# A nanobody against a Vibrio aldolase

The binder covered a mostly β-stranded surface of 2,4-dihydroxyhept-2-ene-1,7-dioic acid aldolase from Vibrio, along with neighbouring loops. All structures and binding outcomes here were computed, not measured, and may be mistaken.

Target sequence: MEKYTVIHSEHVSKYLVVLCRHFARKVEANWDDENGEVHFPMGKAYMRADGTTNTLTIRCTAEDEHKVNGVISIIDSHVNMFSRREALELSWQTT

Starting nanobody: EVQLQASGGGFVQPGGSLRLSCAASGATFGIVYMGWFRQAPGKEREFVSAIIDGDDTTHYYADSVKGRFTISRDNSKNTVYLQMNSLRAEDTATYYCAWLKVRPGSGPTTYWGQGTQVTVSS

Co-folded model of the target and the binder:
């Protein structure tokens, strides 16, 4: 089961790094300026920042829809870390 | 593979209007981001406008074009438009469209069109 969102910002690499660094305090995470992978108990999040299009793509995967929505909820609740200076709306889609 | 064809550029006087088109062909399922970028000689490519498709469709504009440019699309033709009004000399650039496709289990793929030239001069 997989859902994804695409975020538009000129700061997408910074957002990826901030999110992954934050989550790495509690769970396994690996990242660089363009890619991130976070391993939550119920599923995984994969992140790709593309500076040429100013896009950050976040893909959440898990065994079933309830678990995917759990990962999404964690991501959604942390987007506020940088959204106060930039209004970000996350819209999630099934592939 | 997705192929993009940008068109509609030309020469226009300041205050004039142009409408750019970006038509897509090929395997267009999963396209979620459709954007316009521009590059003037000696400058870096810069963002102009984009559509992000989701539960709701969201439109984005660079501050320099807000109120003058309008992005829209026709899903039946796999085509995105950029209506450019009140054109200024600083809008002179090659305009590129870029589309982003997301597939299950894969990272996103970006496709770029060939540029179309916009020249605003008296």
């Amino acid at each position: 089961m997989e859902k994804y969102t695409v975020i538009h910002s000129e700061h997408v690499s910074k957002y990826l790094v901030v999110l992954c660094r934050h989550f790495a305090r509690k769970v396994e995470a690996n990242w660089d300026d363009e890619n991130g992978e976070v391993h939550f108990p119920m599923g995984k999040a994969y992140m790709r920042a593309d500076g040429t299009t100013n896009t950050l793509t976040i893909r959440c995967t898990a065994e079933d829809e309830h678990k995917v929505n759990g990962v999404i909820s964690i991501i959604d609740s942390h987007v506020n870390m940088f959204s106060r200076r930039e209004a970000l709306e996350l819209s999630w889609q099934t592939t | 593979e997705v192929q993009l064809q940008a068109s509609g550029g030309g020469f226009v006087q300041p205050g004039g209007s142009l409408r750019l088109s970006c038509a897509a062909s090929g395997a267009t399922f999963g396209i979620v981001y459709m954007g316009w970028f521009r590059q003037a000689p000696g400058k870096e490519r810069e963002f102009v406008s984009a559509i992000i498709d989701g539960d709701d469709t969201t439109h984005y504009y660079a501050d320099s074009v807000k109120g003058r440019f309008t992005i829209s699309r026709d899903n039946s033709k796999n085509t995105v438009y950029l209506q450019m009004n009140s054109l200024r000399a600083e809008d002179t650039a090659t305009y590129y469209c870029a589309w982003l496709k997301v597939r299950p289990g894969s990272g996103p793929t970006t496709y770029w069109g060939q540029g179309t030239q916009v020249t605003v001069s008296s």

Numbering is sequential along each chain, not by an antibody scheme. The nanobody's CDR loops and framework initially met target Tyr4, Val6, His8 and Thr55, with CDR2 also reaching Ser91 and Gln93, and CDR3 reaching Arg59. Each variant was built on the best design so far, called the working design.

## 1. D53T/T58K/T110S

D53T/T58K/T110S improved predicted binding and became the working design. In CDR2, Lys58 formed a salt bridge with target Glu89, which threonine had only grazed, while position 53 kept its backbone hydrogen bond to target Gln93. In CDR3, Ser110 gave up threonine's hydrogen bond to target Asp50 and its packing against target Thr53. Binder Leu100 gained contact with target Val6. The new charge pair may have helped, but no substitution was tested alone.

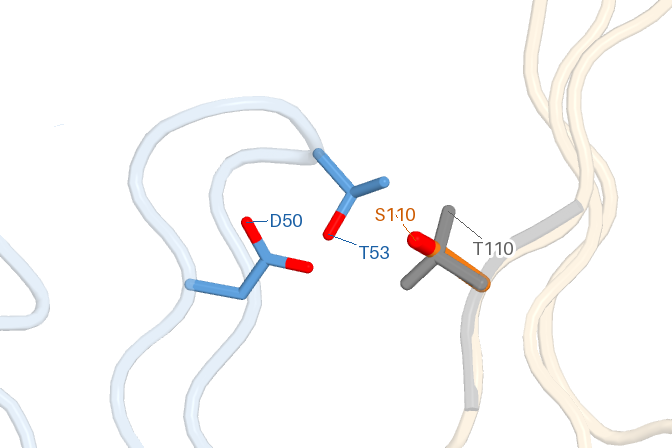
T110S beside target Asp50 and Thr53, with the old side chain gray, the new one orange and target residues blue. These views use one predicted model apiece and draw its polar contacts as dashes; some don't hold up in repeat predictions, and the text doesn't count them.

## 2. L100Y

What L100Y did was sharply reduce predicted binding. Leu100, in CDR3, had packed against target Val6 and Thr55, and with tyrosine no reliable complex emerged. The larger, rigid ring probably did not fit there.

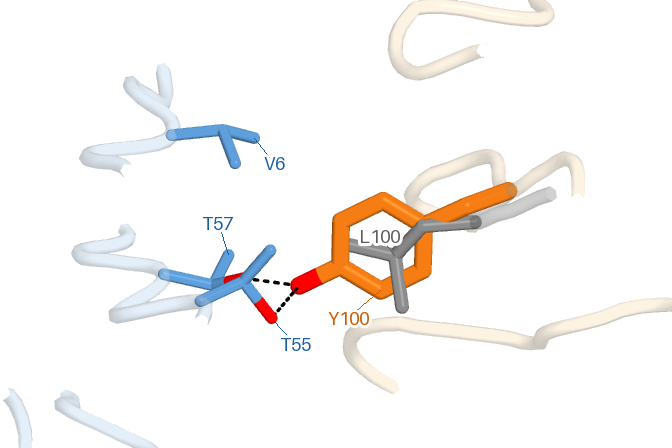
L100Y with target Val6, Thr55 and Thr57.

## 3. Y33R/I52M

The binder with Y33R/I52M fell far below the working design in predicted binding. Tyr33, in CDR1, had hydrogen-bonded to target His8 and the backbone of target Thr53 while packing on His8 and Thr55. Ile52, in CDR2, had rested against target Val6 and His8. The variant could not be placed confidently, perhaps because flexible chains replaced two firmly shaped ones.

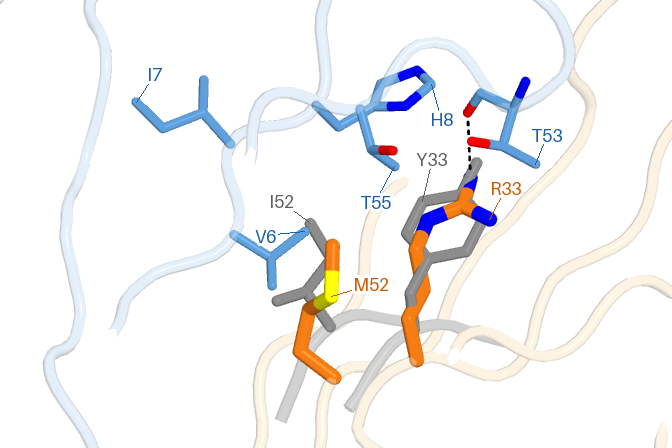
Y33R/I52M with target Val6, His8, Thr53 and Thr55.

## 4. Y33R/K58H/V102R

In predicted binding, Y33R/K58H/V102R was a large step backward, leaving the pose uncertain. Besides removing the binder's Tyr33 ring, it put mostly neutral histidine in place of the lysine paired with target Glu89. It also replaced CDR3's Val102, which had packed on target Tyr4, with a long, charged residue. Any of these could have been responsible.

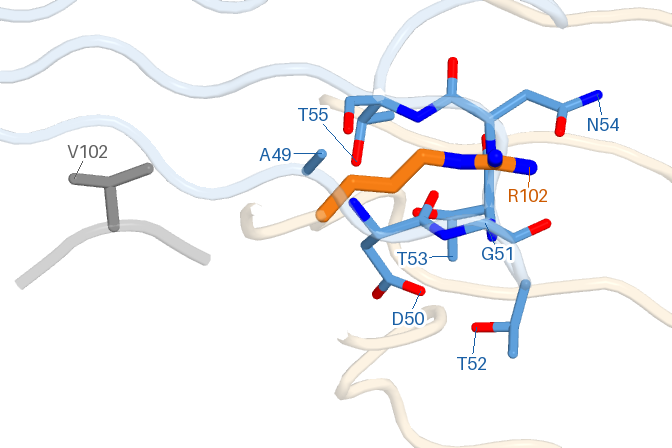
V102R near target Asp50 through Thr55, with the variant overlaid on the earlier pose.

## 5. V102H/P104N

With V102H/P104N, predicted binding worsened. His102 kept valine's packing on target Tyr4, reached Arg59 and hydrogen-bonded to Glu2, while Asn104 touched target Thr95 as proline had. Binder Lys58 also gained a hydrogen bond to the backbone of target Glu89. The added contacts did not explain the decline, though losing proline may have loosened CDR3.

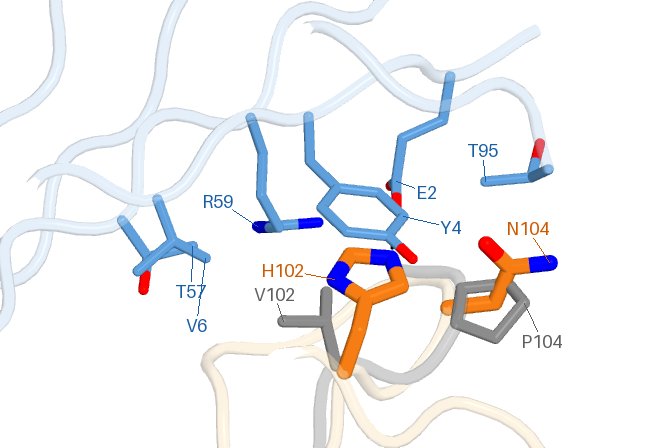
V102H/P104N with target Glu2, Tyr4, Arg59 and Thr95.

## 6. D55E/D56G/K58R

D55E/D56G/K58R greatly reduced predicted binding, and no dependable pose was found. In CDR2, Asp55 had only brushed target Ser91 and Trp92, and Asp56 only Ser91. Arginine preserved the positive charge facing target Glu89, so its different shape, a longer acid at 55 or glycine's flexibility might have been the cause.

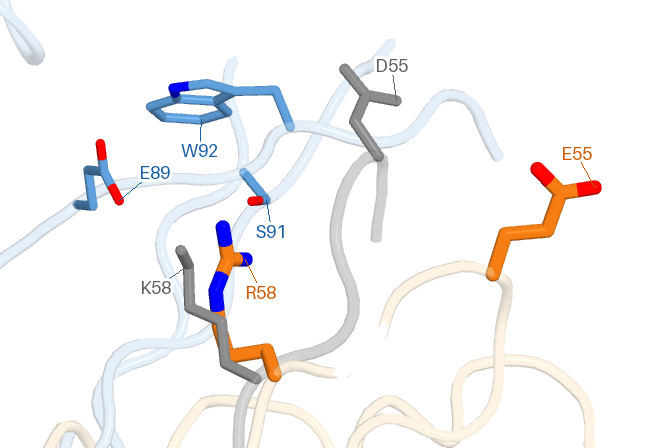
D55E and K58R near target Glu89, Ser91 and Trp92, overlaid on the earlier pose.

## 7. Y33W/D55E/G107A

The binder carrying Y33W/D55E/G107A was predicted to bind far less well than the working design, with no settled placement. Tryptophan kept binder position 33 aromatic but lacked tyrosine's hydroxyl and needed more room by target His8 and Thr55. Binder Asp55 and Gly107 had scarcely met the target, though alanine could have restricted CDR3 near target Arg59.

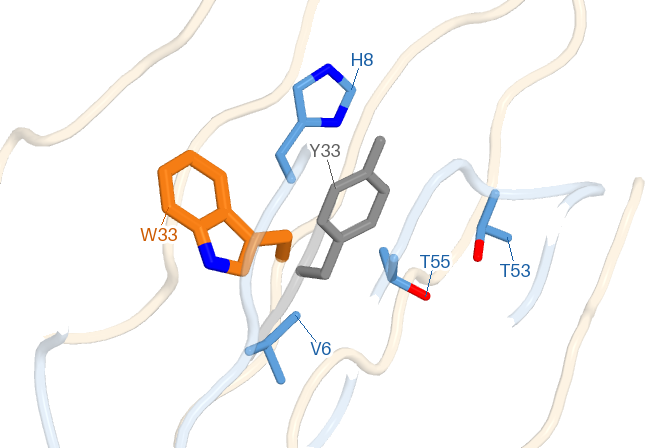
Y33W with target Val6, His8, Thr53 and Thr55, overlaid on the earlier pose.

## 8. V32F/P108N

For predicted binding, V32F/P108N was a major setback, without a trustworthy complex. Val32, in CDR1, had packed against target Tyr4 and Val6, and Pro108, in CDR3, against target Arg48 and Thr57. Phenylalanine may have crowded the first site, or asparagine may have relaxed the loop at the second.

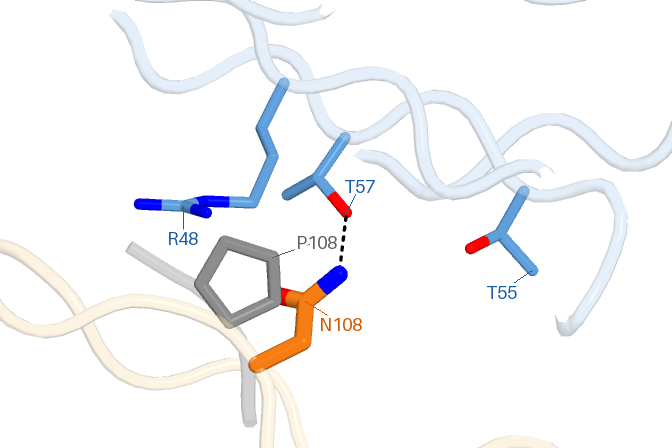
P108N with target Arg48, Thr55 and Thr57.

## 9. G54F/L100M/S106Y

Under G54F/L100M/S106Y, predicted binding dropped steeply and the pose became unreliable. Gly54, in CDR2, had lain just beside target Ser91 and Gln93, possibly leaving no room for a ring. In CDR3, methionine replaced the branched leucine on target Val6 and Thr55, and tyrosine replaced a serine whose backbone bonded to target Arg59. Their effects could not be separated.

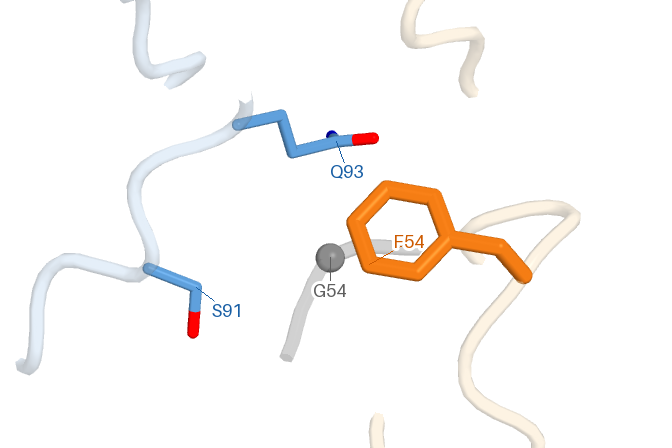
G54F near target Ser91 and Gln93, overlaid on the earlier pose.

## 10. S106R

What S106R did was strengthen predicted binding, making this variant the working design. Arginine kept serine's backbone hydrogen bond to target Arg59 and added no evident contact. The contacts therefore left the gain unexplained, although a longer-range charge effect was possible.

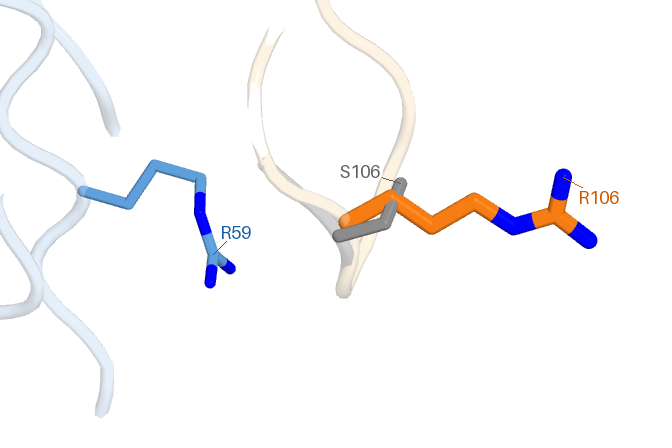
S106R beside target Arg59.

## 11. D55V/D56I

The binder with D55V/D56I was predicted to outbind the working design and replaced it. Asp55 had a backbone hydrogen bond to target Ser91 in the preceding model, whereas Val55 merely skimmed Ser91 and Trp92. Ile56, like the aspartate before it, hardly reached Ser91. With no contact gained, the benefit may have come from removing negative charge near target Glu89 or from steadying CDR2 with β-branched residues.

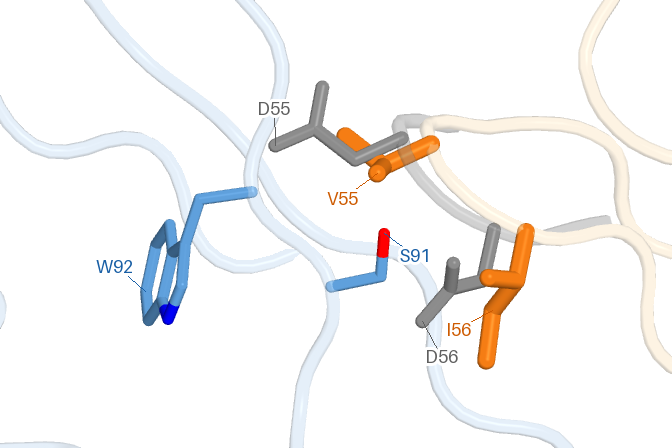
D55V/D56I with target Ser91 and Trp92.

## 12. Y33R/P104L

In terms of predicted binding, Y33R/P104L was a long way behind the working design and gave no credible pose. It removed the tyrosine anchored on target Thr53 and Thr55 and the proline resting on target Thr95. Every variant containing Y33R had fared badly, suggesting that the tyrosine mattered, although other substitutions always accompanied it.

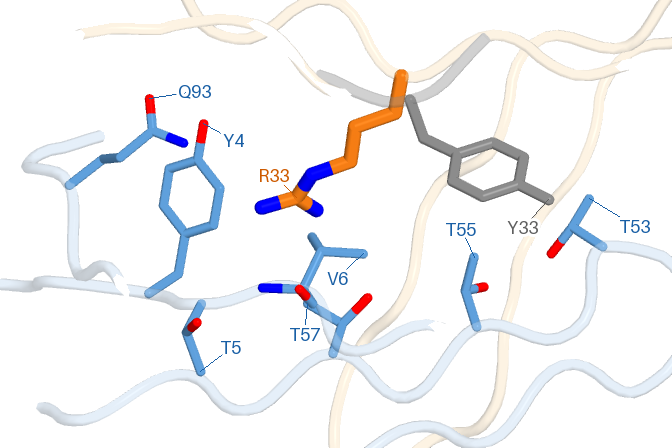
Y33R near target Tyr4, Val6, Thr53 and Thr55, overlaid on the earlier pose.

## 13. R106W

The consequence of R106W was weaker predicted binding. The backbone hydrogen bond to target Arg59 survived, as it had with serine and arginine, so it could not account for their differences. Arginine's charge or flexibility presumably suited this position better than a bulky ring.

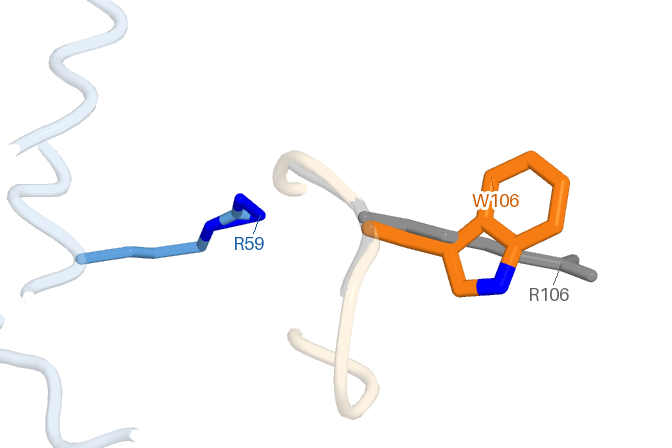
R106W beside target Arg59.

## 14. L100Q/R103Y

L100Q/R103Y lowered predicted binding. Gln100 traded leucine's packing on target Val6 and Thr55 for hydrogen bonds to target Thr53 and Thr55. Tyr103, like arginine, made only glancing contact. Binder Arg106 lost its bond to target Arg59, and framework Trp112 its packing on target Thr53. The new polar bonds apparently did not repay these losses.

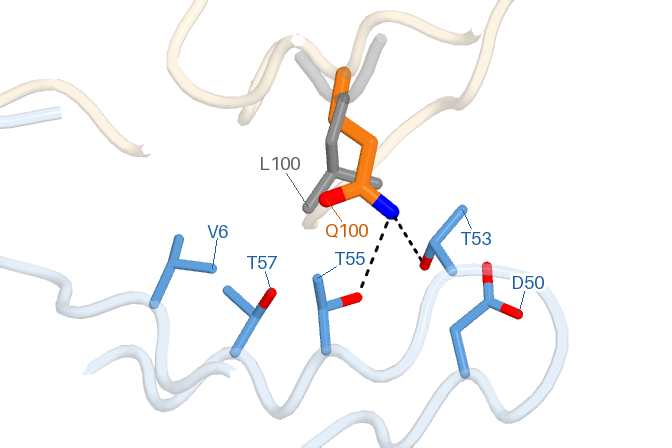
L100Q with target Val6, Asp50, Thr53, Thr55 and Thr57.

## 15. P104I/R106Y

The binder with P104I/R106Y trailed the working design by a wide predicted margin. Ile104 still packed on target Thr95, and binder Tyr33 gained packing on target His8, but Tyr106 lost the backbone bond to target Arg59 and held no lasting contact. Removing proline, adding the ring or both may have reshaped CDR3.

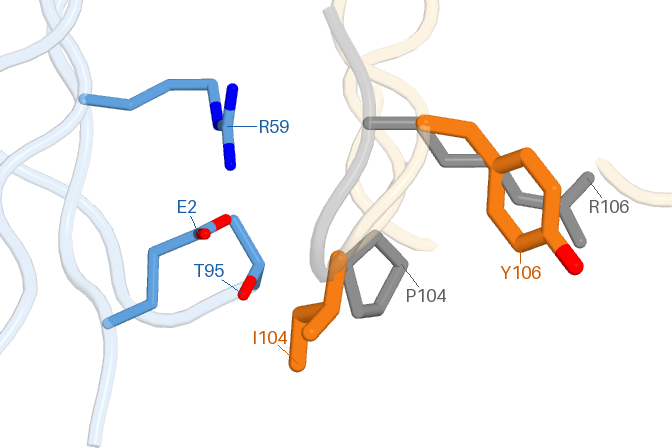
P104I/R106Y with target Glu2, Arg59 and Thr95.

## 16. I56M

For predicted binding, I56M was a large loss, leaving no convincing pose. Ile56 had only grazed target Ser91, so direct contacts offered little explanation. Because aspartate had also supported a complex here, branching near the backbone was not essential, though methionine may have disturbed this version of CDR2.

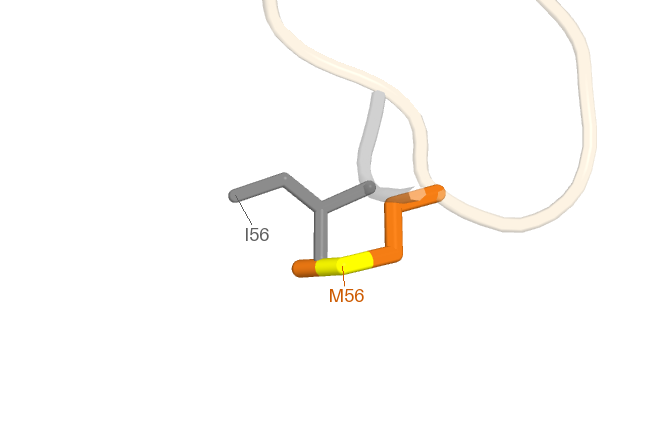
I56M overlaid on the earlier pose, with no target residue close enough to draw.

## The resulting design

The best design was variant 11, carrying D53T/D55V/D56I/T58K/S106R/T110S. It had a confidently modelled interface and was predicted to bind far better than the starting nanobody.

Final sequence: EVQLQASGGGFVQPGGSLRLSCAASGATFGIVYMGWFRQAPGKEREFVSAIITGVITKHYYADSVKGRFTISRDNSKNTVYLQMNSLRAEDTATYYCAWLKVRPGRGPTSYWGQGTQVTVSS

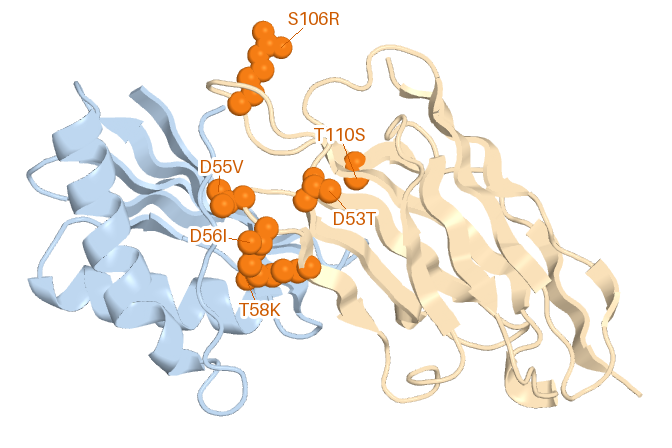
The final complex, with the target pale blue, the binder pale orange and side chains that differ from the start as orange spheres.

## What the target wants from a binder

The predictions favored compact hydrophobic residues against target Tyr4, Val6 and Thr55, supplied by binder Val32, Ile52, Leu100 and Val102, with Tyr33 combining packing and hydrogen bonding. Framework aromatics covered target His8 (Phe47, Tyr60) and target Thr52 and Thr53 (Phe37, Trp112), though these were never varied. Binder Pro104 and Pro108 supplied further packing, and the binder's backbone bonded to target Glu2, Arg59 and Gln93.

At the edges, the predictions favored arginine at binder position 106, valine and isoleucine together at 55 and 56, and, less certainly, lysine at 58, which in the final model bonded to the backbone of target Glu89. They disfavored tyrosine at 100, aromatics at 106 and methionine at 56. Replacing Tyr33 or either proline also looked risky, although that evidence came only from combined substitutions.